# Reading a nanobody interface, change by change

The target is a cupin type-2 domain-containing protein.

Target sequence: MTDPREELTSSDKKREELIGKVLATNDLLQYQDGTVASRMIVFKKAGTITLFAFDAGEGLSEHSAPYDAILTVTDGEADVTIEGKPFTVRAGEMIILPANKPHGVQAKKRFKMTLTMIRE

Starting nanobody, numbered straight along the chain: EVQLVESGGGLVQPGGSLRLSCAASGYTVDVLASGWYRQAPGKGREFVAAIRVGGGTKYADSVKGRFTISRDNSKNTVYLQMNSLRAEDTAVYYCAALDDVFLFPLYWGQGTQVTVSS

This is the structural model for those sequences.
């Protein structure tokens, strides 16, 4: 099957098209069956903001990164682990993923999130 | 728009070497992490190597010690040096731009074929 992220990337709006508009965050990225969809909203040296949409059963495996990241749930709820400790993060809530500690994300049911990372 | 263009694939004998290149445009390699994945016929796409914005590297166990990921920020290019190639390294190799938190692939290149055969 063709990688659906190529089509989503090619259909992503240019950053200029998003500036100065009220955006319904959950409309910017749709769920895809059997996978994790993503869309970069901001990507600069100072930091990134990325949207993710998870089908049920999908996740991001445990990683550690050299900076804090903010995980904000916008639809549904996410099962987040930090150093093996479980957290449930629901729509309207956020959790800060600490630098240099392992963390992961799992979808028992579909959910959407933003991932914000600021360097330095 | 983000584009990733791989080059350097080809046919090589077992024990040989190849260097893959990935020219990135639409972003700079000091903003997103970079990685290489590969897909052998009839198999899923598998992680090979990644390099973080800060320079930290990660490798799949199957290539550790034989492959080296590197980058040149001035050329906005990522490399994969592949040494001691084996038949099981035969695959299409894809460059990927990765988020720097989870190393999740955000953008893909079209791929370059590497064939290891006597």
């Amino acid at each position: 099957m063709t990688d659906p992220r190529e089509e989503l990337t090619s259909s992503d709006k240019k950053r200029e098209e998003l500036i100065g508009k009220v955006l319904a965050t959950n409309d910017l990225l749709q769920y895809q069956d059997g996978t994790v969809a993503s869309r970069m909203i901001v990507f600069k040296k100072a930091g990134t903001i990325t949207l993710f949409a998870f089908d049920a059963g999908e996740g991001l495996s445990e990683h550690s990164a050299p900076y804090d990241a903010i995980l904000t749930v916008t639809d549904g709820e996410a099962d987040v682990t930090i150093e093996g400790k479980p957290f449930t993060v629901r729509a309207g809530e956020m959790i800060i993923l600490p630098a240099n500690k392992p963390h992961g994300v799992q979808a028992k049911k579909r959910f959407k999130m933003t991932l914000t990372m600021i360097r330095e | 728009e983000v584009q990733l263009v791989e080059s350097g694939g080809g046919l090589v004998q077992p024990g040989g070497s190849l260097r893959l290149s990935c020219a990135a445009s639409g972003y700079t390699v000091d903003v997103l992490a970079s990685g290489w994945y590969r897909q052998a016929p009839g198999k899923g796409r598998e992680f090979v190597a990644a390099i973080r914005v800060g320079g930290g590297t990660k490798y799949a166990d199957s290539v550790k010690g034989r492959f080296t990921i590197s980058r040149d920020n001035s050329k906005n290019t990522v490399y994969l040096q592949m040494n001691s190639l084996r038949a099981e390294d035969t695959a299409v190799y894809y460059c990927a731009a990765l988020d720097d938190v989870f190393l999740f692939p955000l953008y893909w290149g079209q791929g370059t074929q590497v064939t290891v055969s006597s």

All structures and binding outcomes below are computer predictions; none has been measured in an experiment.

## The CDR3 and CDR1 side chains near Met40 and Phe43

Would Asp100→Glu/Tyr107→Trp, two changes in the binder's CDR3 loop, make the starting binder better? Probably, yes: the variant is predicted to bind better, and both changes carry forward as the current lead. Tyr107 rests on the target's Met40; Trp107 covers Met40 and Phe43, plausibly because its larger aromatic surface suits this greasy patch. Asp100 gives up a hydrogen bond to Tyr67 and a salt bridge with Arg119, and Glu100 lies against Met117 instead. Nearby, binder Val101 gains contact with His103, including a backbone hydrogen bond. The two changes came together, so neither can claim the gain.

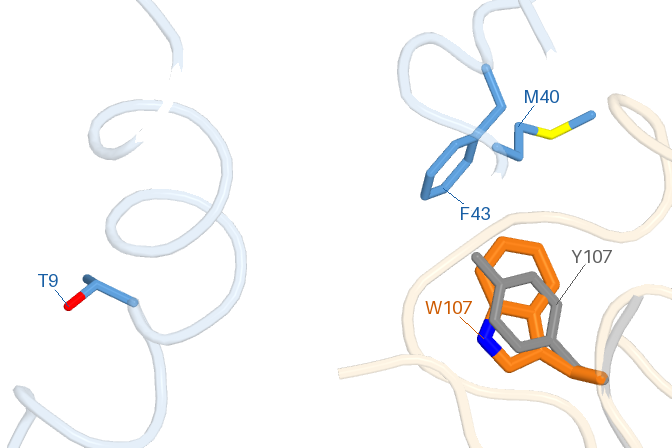
Close-up of Tyr107→Trp with target residues Thr9, Met40 and Phe43; the old side chain is gray, the new one orange and the target blue. Throughout, dashed lines are the polar contacts of just the one model drawn; the description keeps to bonds found in a majority of the models.

Does Tyr27→Phe/Leu106→His, one change in CDR1 and one in CDR3, favour binding or disfavour it? It favours it, by prediction, and this variant becomes the current lead. Phe27 keeps Tyr27's place against the target's Phe43. Leu106 touches only Met40, whereas His106 touches Met40 and Phe52 and hydrogen-bonds to Ser38. A side chain that is both polar and aromatic probably suits this mixed spot, though the share owed to each change is unknown.

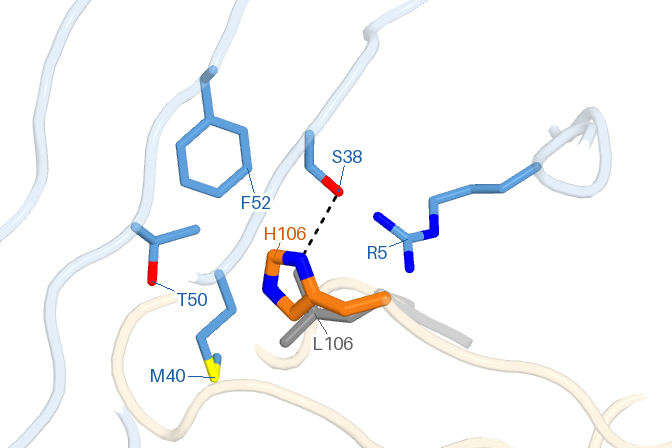
Close-up of Leu106→His with target residues Arg5, Ser38, Met40, Thr50 and Phe52.

## The centre of CDR3 and its neighbours

Identify the impact of Phe102→Tyr/Trp107→Lys, both in CDR3, on the binding strength of this binder. Binding strength is predicted to decrease sharply, so the current lead stays. Tyr102 keeps most of Phe102's apolar contacts, among them Leu60, Leu97 and Leu115, and adds a hydrogen bond to His103. Lys107, however, leaves Met40 and Phe43 and only comes near Thr9. Val101 also loses its contacts with His103. A charged lysine is probably a poor replacement for an aromatic ring here, but the part played by Tyr102 can't be separated.

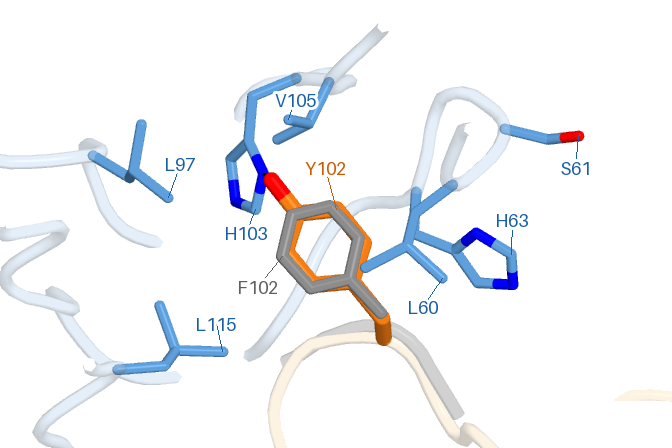
Close-up of Phe102→Tyr with target residues Leu60, Ser61, His63, Leu97, His103, Val105 and Leu115.

Would Arg52→His/His106→Asp, in CDR2 and CDR3, leave the binder binding the target any differently from the current lead? Yes, much more weakly, according to the prediction, and neither change is kept. In the lead, Arg52's side chain hydrogen-bonds to the backbone of target Ser64, while His106 bonds to Ser38 and touches Met40 and Phe52. The variant has no reliable modelled pose, so its new contacts can't be read. One likely problem is the negative charge that Asp106 would bring beside Met40 and Phe52.

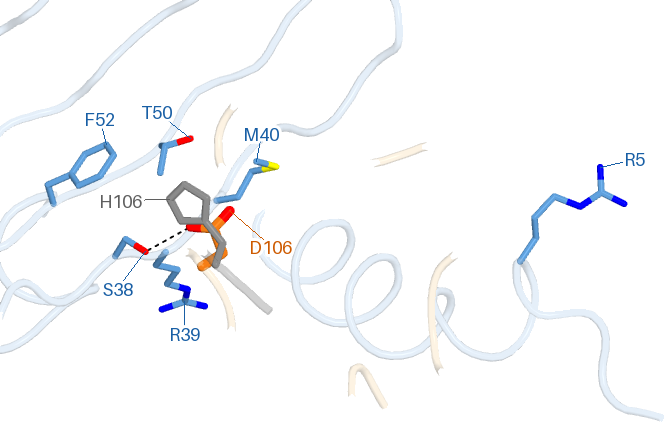
Close-up of His106→Asp with target residues Arg5, Ser38, Arg39, Met40, Thr50 and Phe52.

True or false: with Phe27→Gln/Phe102→Leu, in CDR1 and CDR3, the binder no longer binds the target as well as the current lead. True; it is predicted to bind far less well, and the lead is unchanged. Gln27 hardly meets Phe43. Leu102 still touches Leu60 and Leu115 and reaches Phe52, but it loses Leu97, His103, Gly104, Val105 and the backbone hydrogen bond to His63. The whole pose shifts, and CDR1 loses contacts too: Val31 with Lys44 and Arg119, Leu32 with Met40. Both replacements lack an aromatic ring, which may be the common fault.

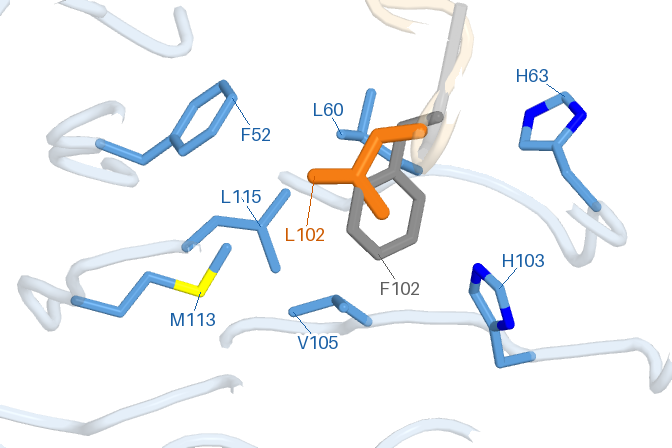
Close-up of Phe102→Leu with target residues Phe52, Leu60, His63, His103, Val105, Met113 and Leu115.

## The His63 loop and the Lys45 edge

How would you characterise the impact of Lys58→Tyr/Leu103→Tyr, in CDR2 and CDR3, on the bound state? The bound state is predicted to be stabilised, and both changes join the current lead. Lys58 sits only at the fringe of His63, and Tyr58 has no steady contact with the target at all. Tyr103 stays against His63, as Leu103 did, and may suit it better as an aromatic neighbour. Glu100 trades Met117 for a salt bridge with Arg119. These are modest differences, and they don't show which change helps.

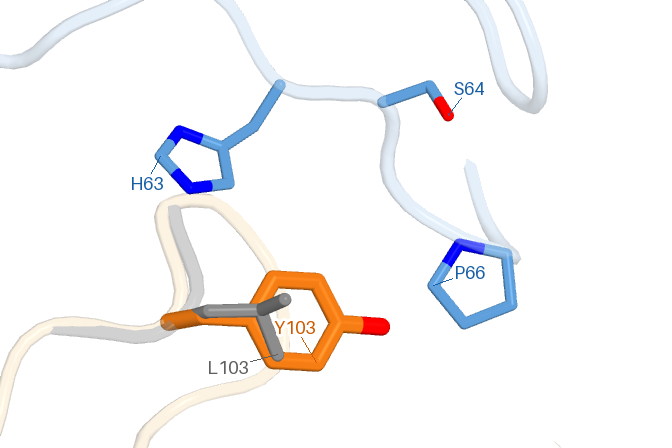
Close-up of Leu103→Tyr with target residues His63, Ser64 and Pro66.

Would Phe27→Trp/Val31→Asp, both in CDR1, make the binder better? Probably not; it looks worse, and the current lead stands. Trp27 still lies on Phe43. Asp31 forms a salt bridge with the target's Lys45, but the one from Asp30 to that same lysine disappears, so the new charge seems to replace a partner rather than add one. Val31's contact with Lys44 and Leu32's with Met40 are also lost.

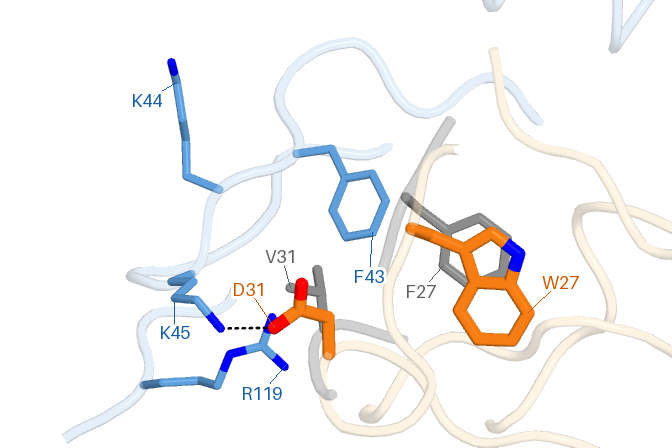
Close-up of Val31→Asp and Phe27→Trp with target residues Phe43, Lys44, Lys45 and Arg119.

## Val101, Phe104 and the turn at Gly26

Does Gly26→Pro/Val101→Lys, in CDR1 and CDR3, favour binding or disfavour it? It strongly disfavours it, by prediction, and the lead is kept. Gly26 sits at the margin of Phe43. Val101 is far more engaged: it touches Ala69, His103, Leu115 and Met117, and its backbone hydrogen-bonds to His103. The model settles on no dependable pose for the variant. A charged lysine probably fits badly among these mostly apolar neighbours, though Pro26 may also do harm.

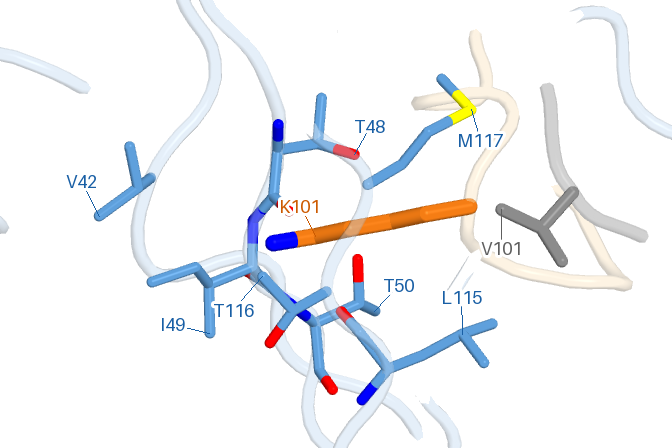
Close-up of Val101→Lys, laid onto the earlier design's pose, with target residues Val42, Thr48, Ile49, Thr50, Leu115, Thr116 and Met117.

Identify the impact of Asp99→Gly/Phe104→Ser, both in CDR3, on the binding strength of this binder. Binding strength is predicted to decrease greatly, and the current lead remains. Phe104 lies against target residues Val36, Ser38, Phe52 and Leu60, while Asp99 only skirts Met40 and Phe52. No trustworthy pose emerges for the variant. Serine is small and polar, so it likely can't fill the space of a phenylalanine, but the effect of Gly99 is not isolated.

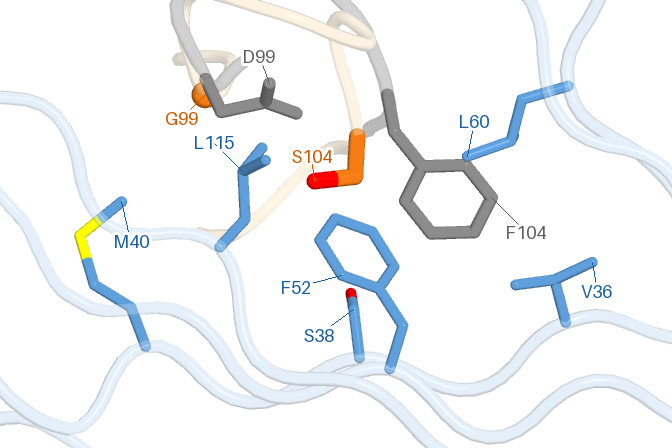
Close-up of Phe104→Ser and Asp99→Gly with target residues Val36, Ser38, Met40, Phe52, Leu60 and Leu115.

## CDR1 at Leu32, CDR3 at Phe102

Would Gly26→Ala/Leu32→Phe, both in CDR1, leave the binder binding the target any differently from the current lead? Yes, more weakly, the prediction suggests, so the lead is unchanged. Phe32 touches Met40 and Phe43 just as Leu32 does. The losses are elsewhere: Phe27 comes away from Phe43, and Glu100 loses Pro66 and its salt bridge with Arg119. The bulkier Phe32 may be crowding Phe27 at their shared neighbour, Phe43.

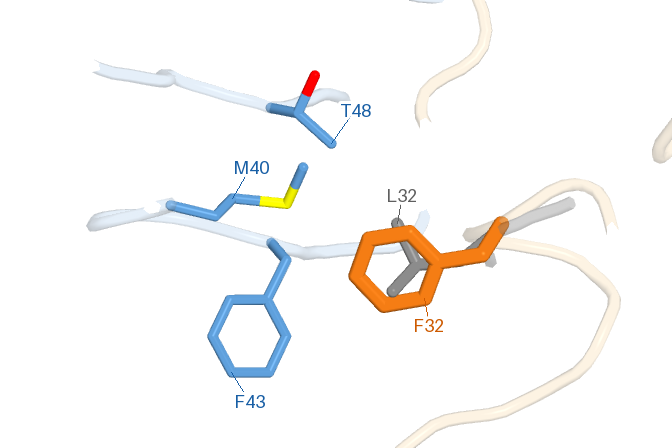
Close-up of Leu32→Phe with target residues Met40, Phe43 and Thr48.

True or false: with Leu32→Val/Phe102→His, in CDR1 and CDR3, the binder no longer binds the target as well as the current lead. True; it is expected to bind much less well, and both changes are dropped. Without a firm modelled pose, only the starting contacts can guide us. Phe102 is surrounded by Leu60, Leu97, His103, Gly104, Val105 and Leu115, where the more polar histidine is probably less at home. Val32 is also smaller than the leucine that meets Met40 and Phe43.

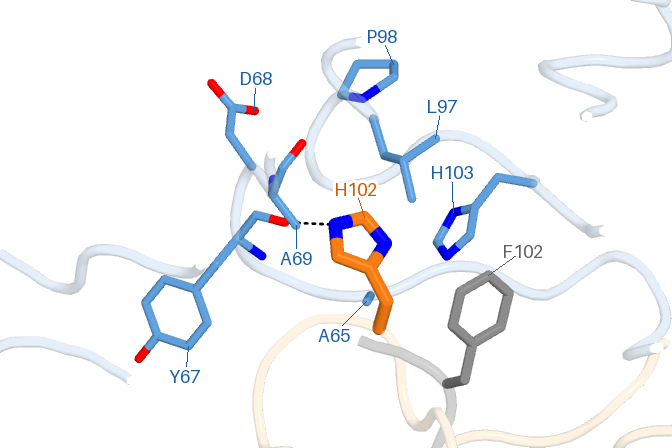
Close-up of Phe102→His with target residues Ala65, Tyr67, Asp68, Ala69, Leu97, Pro98 and His103.

How would you characterise the impact of Asp99→Glu/Phe102→Tyr, both in CDR3, on the bound state? The bound state is predicted to be strongly destabilised, and the lead stays put. Glu99 gains contact with Met40, Thr50 and Phe52, and Tyr102 gains a hydrogen bond to His103. Against that, Tyr102 loses Leu97, Gly104, Val105 and the backbone bond to His63, and Val101 loses His103. The added polar hydroxyl may disturb this largely apolar pocket, although Glu99 could share the blame.

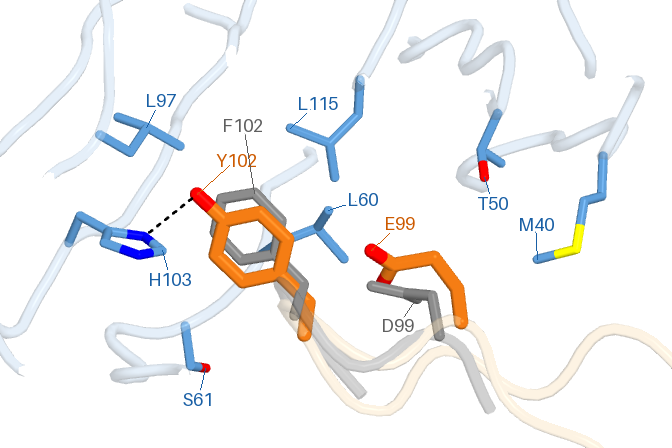
Close-up of Phe102→Tyr and Asp99→Glu with target residues Met40, Thr50, Leu60, Ser61, Leu97, His103 and Leu115.

## The loops facing His63, Pro66 and Arg119

Would Val53→Phe/Val101→Pro, in CDR2 and CDR3, make the binder better? Probably not; it looks far worse, and the current lead is retained. Val53 has no steady contact to lose, whereas Val101 touches four target residues and bonds to His103 through its backbone. The variant's pose is too uncertain to interpret. Proline stiffens the backbone, a likely handicap at a position that uses its backbone to bind.

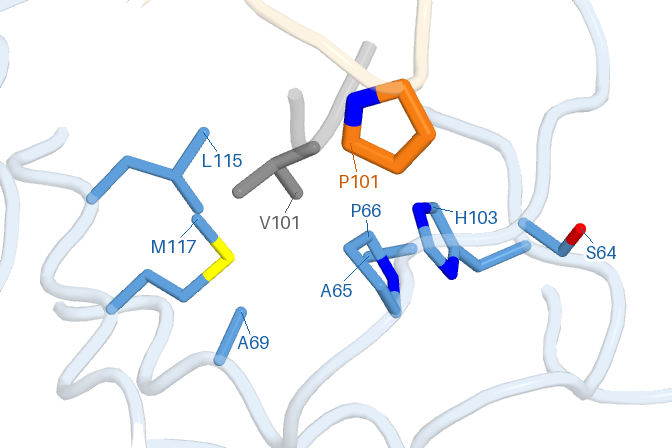
Close-up of Val101→Pro, laid onto the earlier design's pose, with target residues Ser64, Ala65, Pro66, Ala69, His103, Leu115 and Met117.

Does Gly26→Gln/Tyr103→Arg, in CDR1 and CDR3, favour binding or disfavour it? It is predicted to disfavour it heavily, so neither change is adopted. Gln26 finds a new contact with Thr9, and Arg103 remains against His63. The only listed loss is Glu100's contact with Pro66. That is too little to explain so large a drop.

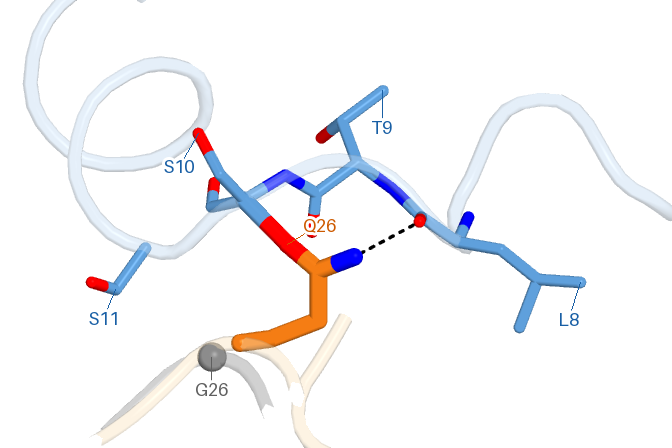
Close-up of Gly26→Gln with target residues Leu8, Thr9, Ser10 and Ser11.

Identify the impact of Glu100→Trp/Phe102→Gln, both in CDR3, on the binding strength of this binder. Binding strength is predicted to fall steeply, and the lead holds. Glu100 touches Pro66 and forms a salt bridge with Arg119; Phe102 fills the pocket around Leu60 and Leu115. The variant yields no pose worth reading. Trp100 has no charge to pair with Arg119, and Gln102 puts a polar group where the ring was, so either could plausibly contribute.

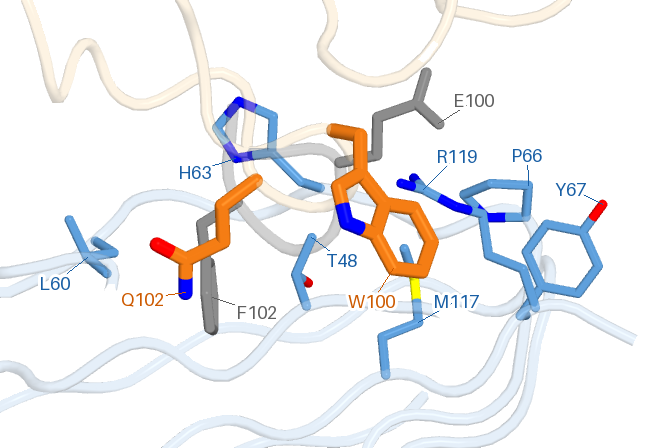
Close-up of Phe102→Gln and Glu100→Trp, laid onto the earlier design's pose, with target residues Thr48, Leu60, His63, Pro66, Tyr67, Met117 and Arg119.

## The CDR1 turn beside Phe43

Would Gly26→Thr/Leu32→Phe, both in CDR1, leave the binder binding the target any differently from the current lead? Yes, more weakly, by prediction, and the lead is not replaced. Thr26 makes no steady contact, and Phe32 again meets Met40 and Phe43. Phe27 loses Phe43, Glu100 loses Pro66 and Val101 loses its packing against His103. New contacts from Asp30 to Lys45 and Tyr103 to Ala65 don't make up for this. As with the Ala26 variant, the larger Phe32 may be displacing Phe27.

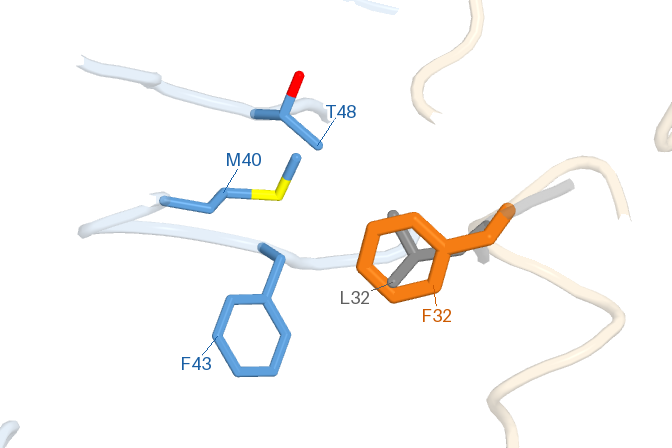
Close-up of Leu32→Phe with target residues Met40, Phe43 and Thr48.

## What this target wants from a binder

The best design overall is the lead set by Lys58→Tyr/Leu103→Tyr, which also carries Tyr27→Phe, Asp100→Glu, Leu106→His and Tyr107→Trp. It is predicted to bind far better than the starting nanobody.

Best design: EVQLVESGGGLVQPGGSLRLSCAASGFTVDVLASGWYRQAPGKGREFVAAIRVGGGTYYADSVKGRFTISRDNSKNTVYLQMNSLRAEDTAVYYCAALDEVFYFPHWWGQGTQVTVSS

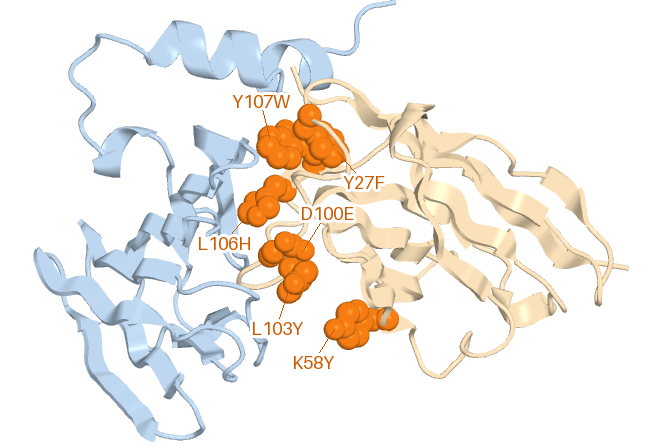
The whole final complex, with the target pale blue, the binder pale orange and the side chains that differ from the start shown as orange spheres.

The predictions favour an apolar core in CDR3. Phe102 belongs in the pocket around Leu60, Leu97, Val105 and Leu115: every variant replacing it, with Tyr, Leu, His or Gln, is predicted to be far worse, though always alongside a second change. Val101 and Phe104 also look best left apolar, and proline looks unwise at 101.

Around Met40 and Phe43, the predictions favour aromatic side chains at 27 and 107, leucine at 32 and histidine at 106, within reach of Ser38. Gly26 is best left alone, since all four replacements sit in weaker variants, again never tested singly.

At the edges, charge should match charge: Asp30 faces Lys45, and Glu100 faces Arg119. Arg52 holds the Ser64 backbone and is worth keeping. Tyrosine at 103 suits His63, while the value of Tyr58 remains unclear.

What to avoid, on these predictions, is a charged or small polar side chain in the apolar core, or extra bulk at 32.